The target was the antitoxin SocA-like Panacea domain-containing protein from Bacteroidota.

Target sequence: MNFKIDKSKAINSILYILNVLKGQGIPSDLHKVMKLLYFSDREHLVTYGFPITGDTYLKQQFGPVPSFSNYVVKGEEPDFKGIVSKDGIILSTDQQADLDDLSQSEVECLDHAIKKYSQYSFEDLTEISHDHAWNNSDWEIGYDKIAVEGNADGDMLAFINEKILNNNISFS

Starting minibinder sequence: SIEEFLKDLLLKDPEAFFDLLDELMEIRKANGKKSEAIKAIIDIMVELIAKYGDENGADDNLFRPPR

Predicted complex (target, then binder):
């Protein structure tokens, strides 16, 4: 069981990453942006008990990919068309992230992911993201596995697993 | 040239292109990432994706299930 997508958080996380990378002069290629979302969601999950975006992470050939965010950046989400421009695989935007829609903890995790991972090559990002959670998944990478990958401590891991279980019970 | 072959592969058979890329990265990783020759090929492939990857939707293959 996974968390539910928060479309506003996903949109503004994408925009925030693009805004910061542009200011740093780092090309915002499609692959890099998807991995930065993964790493930031992982950190927020294990630090605070829930992800930033709650996107669905798929096991893809070159690492985890957030499904809704992927559709957004490719212009395939009708409600969010035009917020991200794509030239080849390079993403850009003319819009600023609405920081009223991202909490301080969410911005902190986005900044940490960008600082730690934004300079890695395609090859290195792929290798880093071919992690234990990715290797031990079939089609979808559950947030329980992402939490283990992020080194959630025993109390936090129990909390995350209980939230996941309670979501299943609530719908039965 | 190797670059011309790889560009042609990306445009005509993108699945094979991305499978080759994945394989080269696995081979390089298995050798402690020491091969500069394989790294050079990987770097060429990454440049080709950046330049031509949107043609005929070839870059959709970045986001498909593993082999």
């Amino acid at each position: 069981m996974n968390f539910k997508i928060d479309k506003s958080k996903a949109i503004n996380s994408i925009l925030y990453i693009l805004n910061v990378l542009k200011g740093q002069g780092i090309p915002s290629d499609l692959h890099k942006v998807m991995k930065l979302l993964y790493f930031s969601d992982r950190e927020h999950l294990v630090t605070y008990g829930f992800p930033i975006t709650g996107d669905t992470y798929l096991k893809q050939q070159f690492g985890p990919v957030p499904s809704f965010s992927n559709y957004v950046v490719k212009g395939e989400e009708p409600d969010f068309k035009g917020i991200v421009s794509k030239d080849g695989i390079i993403l850009s935007t003319d819009q600023q992230a609405d920081l009223d829609d991202l909490s301080q903890s969410e911005v902190e995790c986005l900044d940490h992911a960008i600082k730690k991972y934004s300079q890695y090559s395609f090859e290195d990002l792929t290798e880093i993201s071919h992690d234990h959670a990715w290797n031990n998944s079939d089609w979808e990478i559950g947030y329980d596995k992402i939490a283990v990958e992020g080194n959630a401590d025993g109390d936090m891991l129990a909390f995350i697993n209980e939230k996941i279980l309670n979501n299943n019970i609530s719908f039965s | 040239s190797i670059e011309e072959f790889l560009k042609d592969l990306l445009l005509k058979d993108p699945e094979a292109f991305f499978d080759l890329l994945d394989e080269l990265m696995e081979i390089r990783k298995a050798n402690g990432k020491k091969s500069e020759a394989i790294k050079a090929i990987i770097d060429i492939m990454v440049e080709l994706i950046a330049k031509y990857g949107d043609e005929n939707g070839a870059d959709d293959n970045l986001f498909r299930p593993p082999r």

All structures were predicted, and all changes in binding were computed from them rather than measured.

The first candidate carried Ala50Val in binder helix 3, where alanine rested against target Ile89. Predicted affinity increased relative to the starting design, and the substitution was kept. Valine reached both Ile89 and Ile90 of the target, probably covering this hydrophobic patch more fully, and binder Leu62 gained contact with target Phe62.

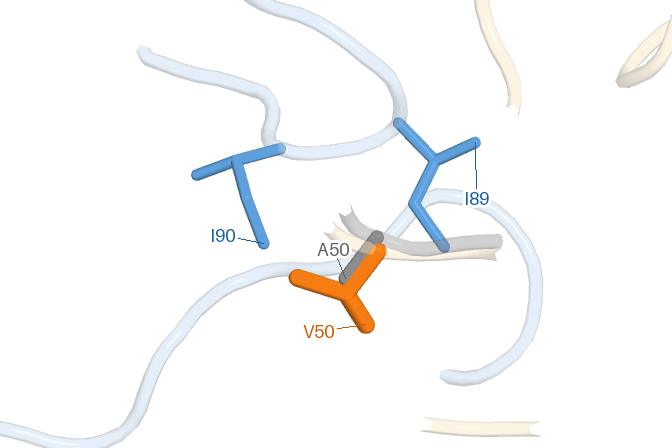
Ala50Val beside target Ile89 and Ile90, with the old side chain gray, the new one orange and target residues blue. In every panel, a dashed line is a polar contact in that particular model; the description keeps to bonds found in a majority of the models.

Glu26Arg+Arg64Glu altered a helix 2 glutamate that grazed target His130 and a C-terminal loop arginine whose backbone hydrogen-bonded to target Gln60 and Gln61. Against the best design so far, the computed outcome was negative for binding, and the pair was discarded. Arg26 found no steady partner, while Glu64 met target Leu58 but lost the Gln61 bond. Binder Pro66 also left target Lys59 and Gln61, suggesting that the loop had been displaced.

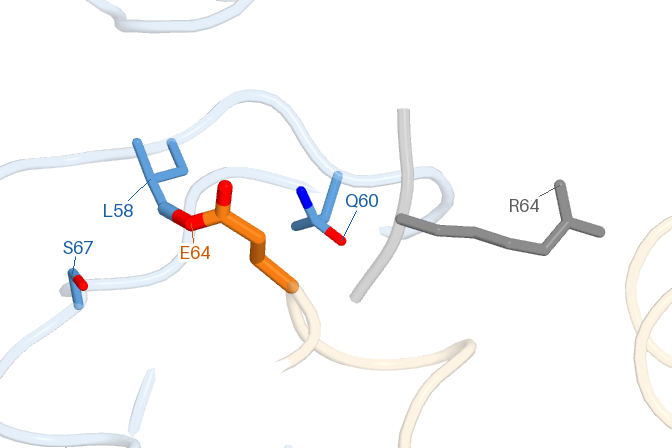
Arg64Glu with target Leu58, Gln60 and Ser67, the old binder overlaid on the new pose.

Asp19Glu+Arg64Lys conserved both charges, changing the same loop arginine and a helix 2 aspartate hydrogen-bonded to target Gln61. Introducing the pair gave a decline in predicted binding, and it was not retained. Lys64 preserved both backbone hydrogen bonds, but Glu19 only brushed Gln61. The longer acid may have been poorly placed for bonding, although a cost from lysine could not be excluded.

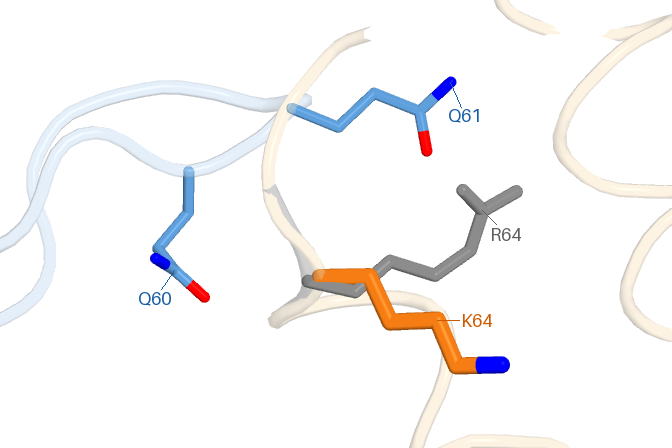
Arg64Lys beside target Gln60 and Gln61.

Ile42Val+Arg64Leu shortened a helix 3 residue lying against target Glu123 and made the loop position hydrophobic. With these substitutions, the modelled binder appeared to bind less tightly, and both were dropped. Val42 scarcely reached Glu123. Leu64 exchanged the original backbone bonds for one to target Lys74 and settled among target Leu58, Gln60, Ser67, Asn70 and Tyr71, while binder Pro66 lost target Lys59, Gln60 and Gln61. The rearranged loop's new contacts apparently did not repay these losses.

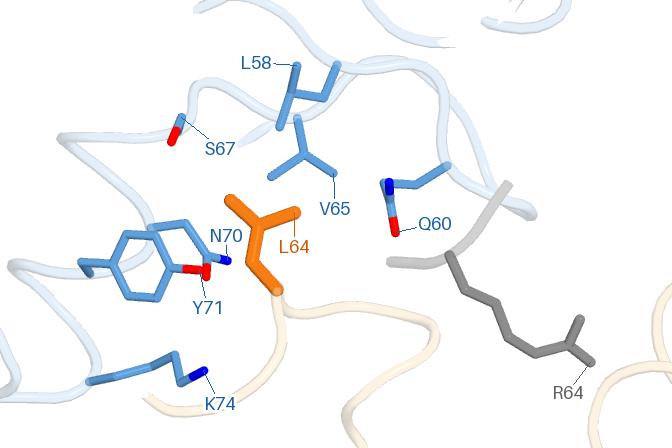
Arg64Leu with target residues including Leu58, Gln60, Tyr71 and Lys74, the old binder overlaid on the new pose.

Asp54Ser+Asn61Tyr replaced a helix 3 aspartate touching target Gly88 and a helix 4 asparagine in marginal contact with target Gln61. Predicted affinity rose over the best design so far, and both substitutions were carried forward. Ser54 only skimmed Gly88, and Tyr61 had no persistent target partner, so the contacts did not explain the gain.

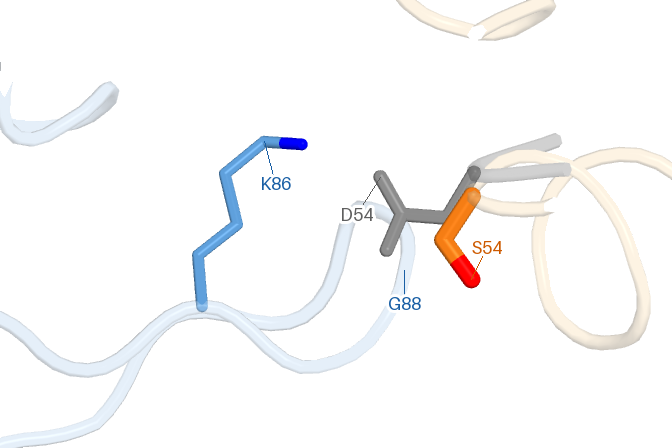
Asp54Ser near target Lys86 and Gly88.

In Met25Ile+Ala37Glu, the helix 2 methionine had contacted target Phe62, Phe122, Glu123 and Thr126, whereas the helix 3 alanine had no steady target contact. The computed outcome was positive for binding, and this candidate became the best design so far. Ile25 kept all those partners except Phe62, and Glu37 stayed off the interface. Binder Glu26 gained a hydrogen bond to target His130, and binder Asp59 and Phe63 reached target Gly88 and His31, respectively. The more compact isoleucine may have let the binder seat better, but this comparison did not separate the two substitutions.

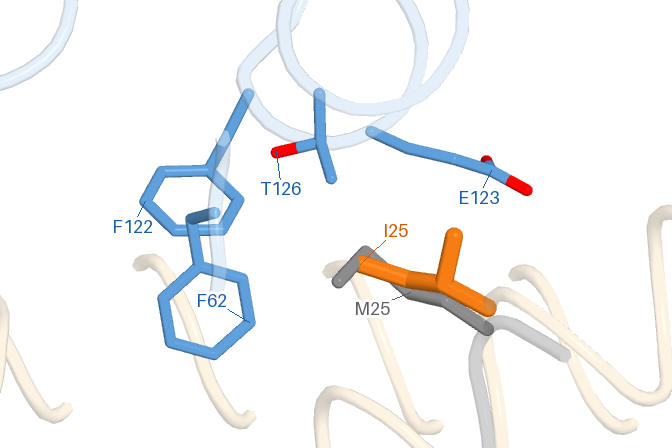
Met25Ile among target Phe62, Phe122, Glu123 and Thr126.

Val50Phe enlarged the side chain facing target Ile89 and Ile90. Introducing it produced essentially no shift in predicted binding, so valine stayed. The ring held both isoleucines and added target Asp29, while binder Asp59 lost target Gly88. Valine probably already covered the useful hydrophobic surface, an aspartate offering little to a nonpolar ring.

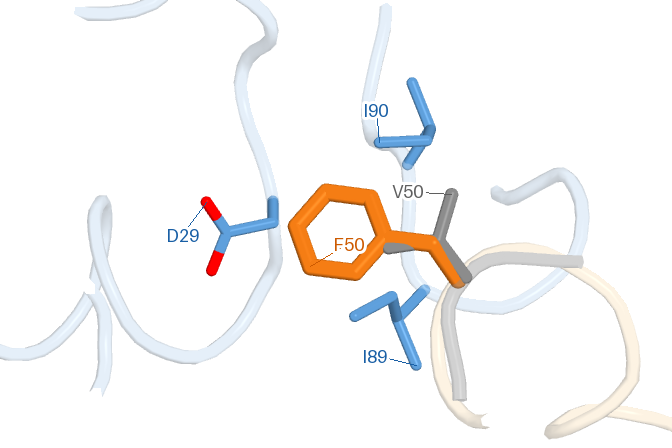
Val50Phe with target Asp29, Ile89 and Ile90.

Ser54Glu+Phe63Tyr changed the serine near target Gly88 and a loop phenylalanine nested among target Leu30, His31, Met34, Val65 and Asn70. With this pair, the binder was predicted to bind less tightly, and neither was kept. Glu54 hydrogen-bonded to the Gly88 backbone but approached target Asp87, while Tyr63 bonded to the Leu30 backbone and lost His31. Repulsion between the acids, or the cost of burying a hydroxyl in a largely nonpolar pocket, may have outweighed the new bonds.

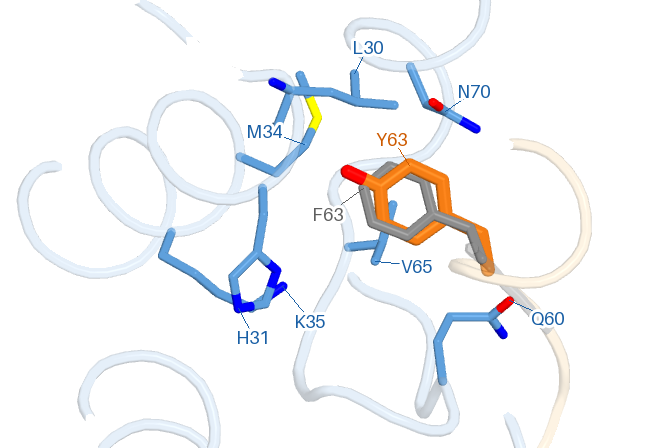
Phe63Tyr among target residues including Leu30, His31, Met34, Val65 and Asn70.

Ile42Val+Ser54Leu altered the helix 3 residues facing target Glu123 and Gly88. Predicted affinity decreased relative to the best design so far, which remained in place. Leu54 touched Gly88, but Val42 again nearly lost Glu123, and binder Ile25 and Asp59 parted from target Thr126 and Ile89, respectively. The two Val42 candidates together suggested that isoleucine's extra carbon mattered, although neither isolated it.

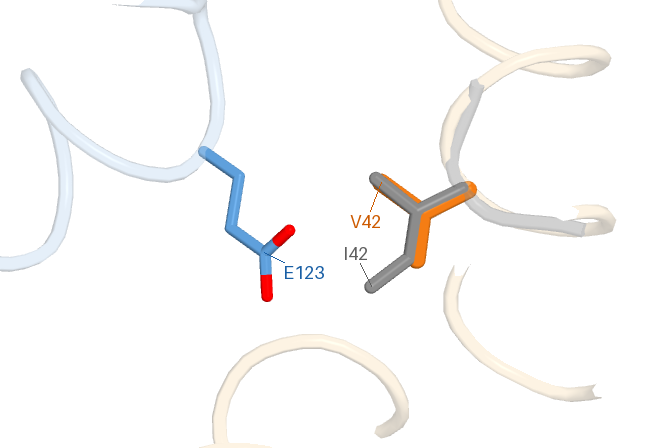
Ile42Val beside target Glu123.

Phe18Met+Ile42Pro replaced a helix 2 ring lying against target Phe62 and the isoleucine next to target Glu123. The computed effect on binding was negative, and the candidate was set aside. Both new residues kept those partners, but binder Asp43 came close to the like-charged Glu123, and binder Asp59 lost its salt bridge to target Lys86. Proline may have distorted helix 3, and methionine may have been a poor substitute in an aromatic pairing.

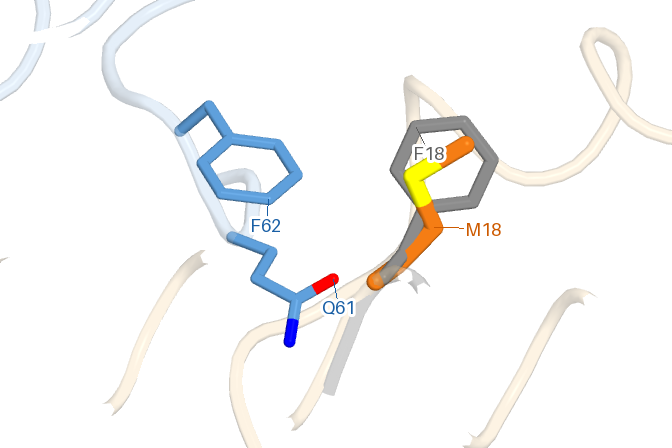
Phe18Met beside target Gln61 and Phe62.

Asp59Tyr removed the helix 4 carboxylate that paired with target Lys86 and lay against target Gly88 and Ile89. Its introduction brought a decline in modelled binding, so aspartate was retained. Tyrosine contacted target Leu30, Lys86 and Ile89, without the salt bridge or the Gly88 contact. The bulky ring may have fitted poorly while leaving the lysine without a replacement charge partner.

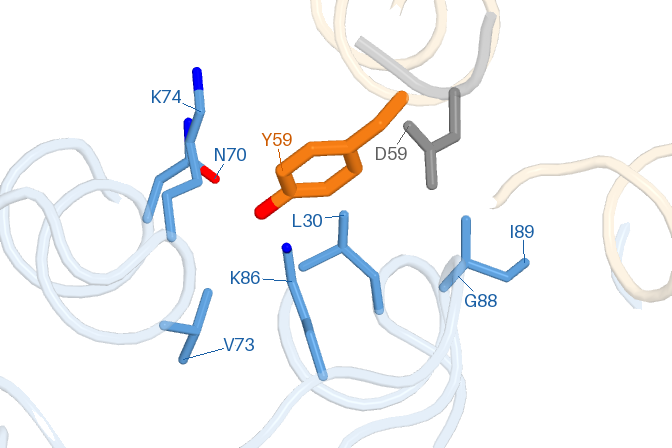
Asp59Tyr with target residues including Leu30, Lys86, Gly88 and Ile89.

Val50Met+Phe63Leu changed the valine on target Ile89 and Ile90 and the ring in the pocket around target Met34. With both, the binder appeared in the prediction to hold the target less tightly, and they were discarded. Met50 traded Ile90 for target Asp29. Leu63 retained only target Leu30, losing His31, Met34, Val65 and Asn70, so an underfilled pocket seemed the likelier cause, though methionine could have contributed.

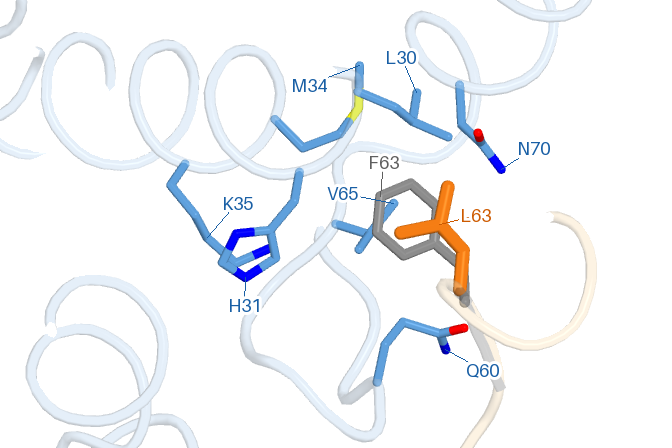
Phe63Leu among target residues including Leu30, His31, Met34, Val65 and Asn70.

Asp59Ala truncated the aspartate that engaged target Lys86, Gly88 and Ile89. Predicted affinity was roughly maintained, and the best design so far was unchanged. Alanine touched only Gly88, but neighboring binder Asp60 took over the salt bridge to Lys86. This compensation, together with its small size, may explain why alanine was tolerated where tyrosine was not.

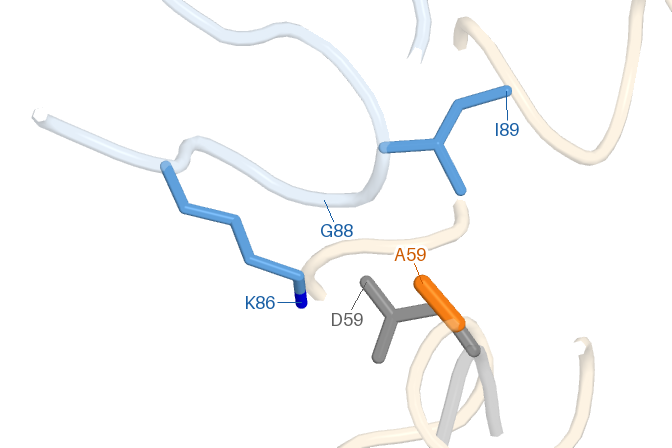
Asp59Ala near target Lys86, Gly88 and Ile89.

Lys29Pro+Ile49Glu replaced a helix 2 lysine resting on target Glu127 and a helix 3 isoleucine contacting target Ile89. The computed outcome was strongly negative for binding, and the pair was rejected. The binder could not be placed reliably on the target, so no new contacts could be assigned. Proline may have disrupted helix 2, and glutamate would have set a charge against a hydrophobic patch.

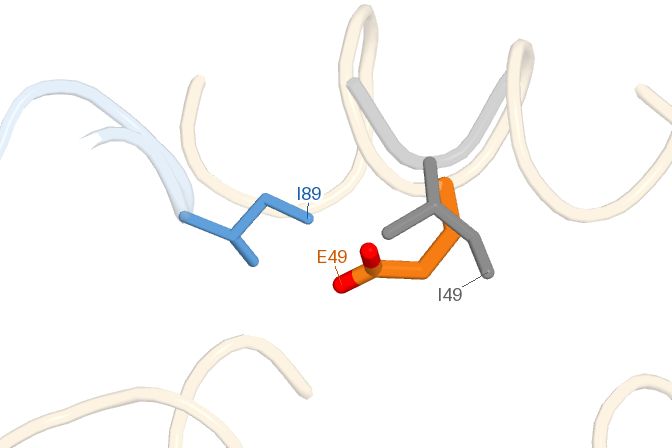
Ile49Glu beside target Ile89, the candidate overlaid on the earlier design's pose.

Arg64Thr+Pro66Trp altered the loop arginine bonded to target Gln60 and Gln61 and the proline seated against target Lys59, Gln60, Gln61 and Trp134. Introducing them led to a drop in predicted binding, and neither was adopted. Thr64 kept only the backbone bond to Gln60, while Trp66 left the proline's site and merely grazed target Ser67 and Tyr71. The indole was perhaps too large for that site, or the loop needed proline's rigidity.

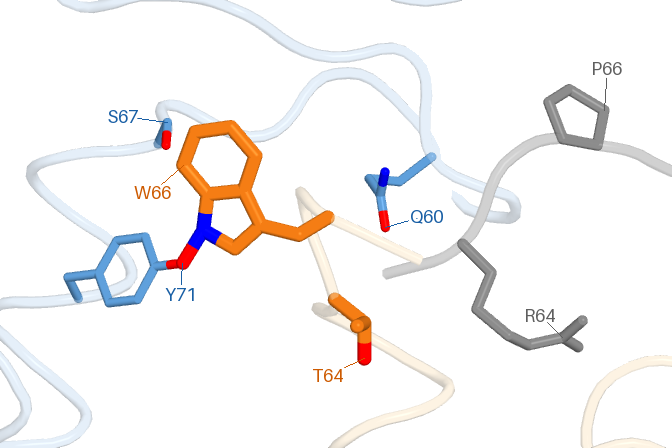
Arg64Thr+Pro66Trp with target Gln60, Ser67 and Tyr71, the old binder overlaid on the new pose.

Ile25Met+Arg64Ala restored methionine where isoleucine touched target Phe122, Glu123 and Thr126, and trimmed the arginine bonded to target Gln60 and Gln61. With this pair, the binder was predicted to bind less tightly than the best design so far, which was retained. Met25 regained target Phe62, but the bond from binder Glu26 to target His130 disappeared, and Ala64 kept only the backbone bond to Gln61. Either a reseated helix 2 or a looser loop could have been responsible.

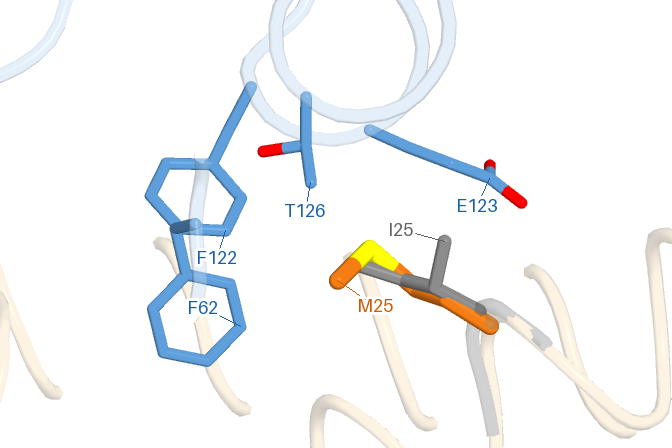
Ile25Met among target Phe62, Phe122, Glu123 and Thr126.

The best design overall carried Met25Ile+Ala37Glu+Ala50Val+Asp54Ser+Asn61Tyr. Its interface was modelled with confidence, and its predicted binding was far better than that of the starting design.

Final sequence: SIEEFLKDLLLKDPEAFFDLLDELIEIRKANGKKSEEIKAIIDIMVELIVKYGSENGADDYLFRPPR

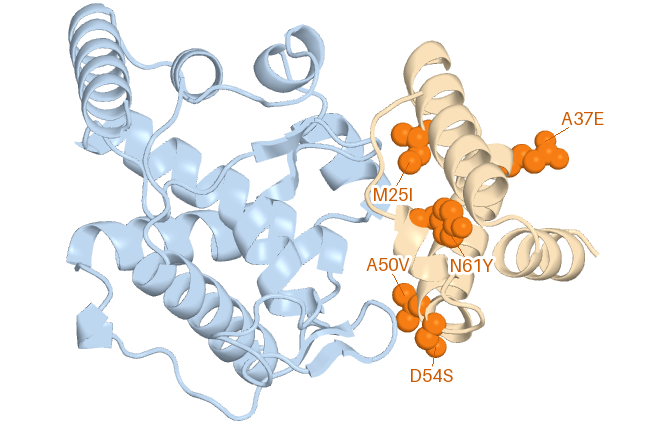
The final complex, with the target pale blue, the binder pale orange and side chains that differ from the start as orange spheres.

Taken together, the predictions favored a binder that covered two hydrophobic patches. Binder Phe18, Leu21, Ile25, Val46 and Leu62 surrounded target Phe62 and Phe122, while binder Ile49 and Val50 covered the patch at target Ile89 and Ile90. Valine at position 50 was the only gain traced to a single substitution, and phenylalanine there added nothing. In the binder's loop, the predictions favored Phe63 for the pocket around target Leu30 and Met34, with Arg64 and Pro66 holding the chain along target Gln60 and Gln61. They also favored binder Ile42 against target Glu123, although this position and those in the loop were only changed alongside others.

Around this core, the favored design matched target Glu123, Asp124 and Glu127 with basic Arg28, Lys29 and Lys33, offered hydrogen bonds from Asp19 and Glu26 to target Gln61 and His130, and placed an acid near target Lys86. Mostly on the evidence of paired substitutions, the predictions disfavored prolines in the interface helices, acids facing target Asp87 or replacing binder Ile49, a bulky ring at binder position 59, a smaller or hydroxylated residue at 63, and changes that drew the loop away from the target's two glutamines.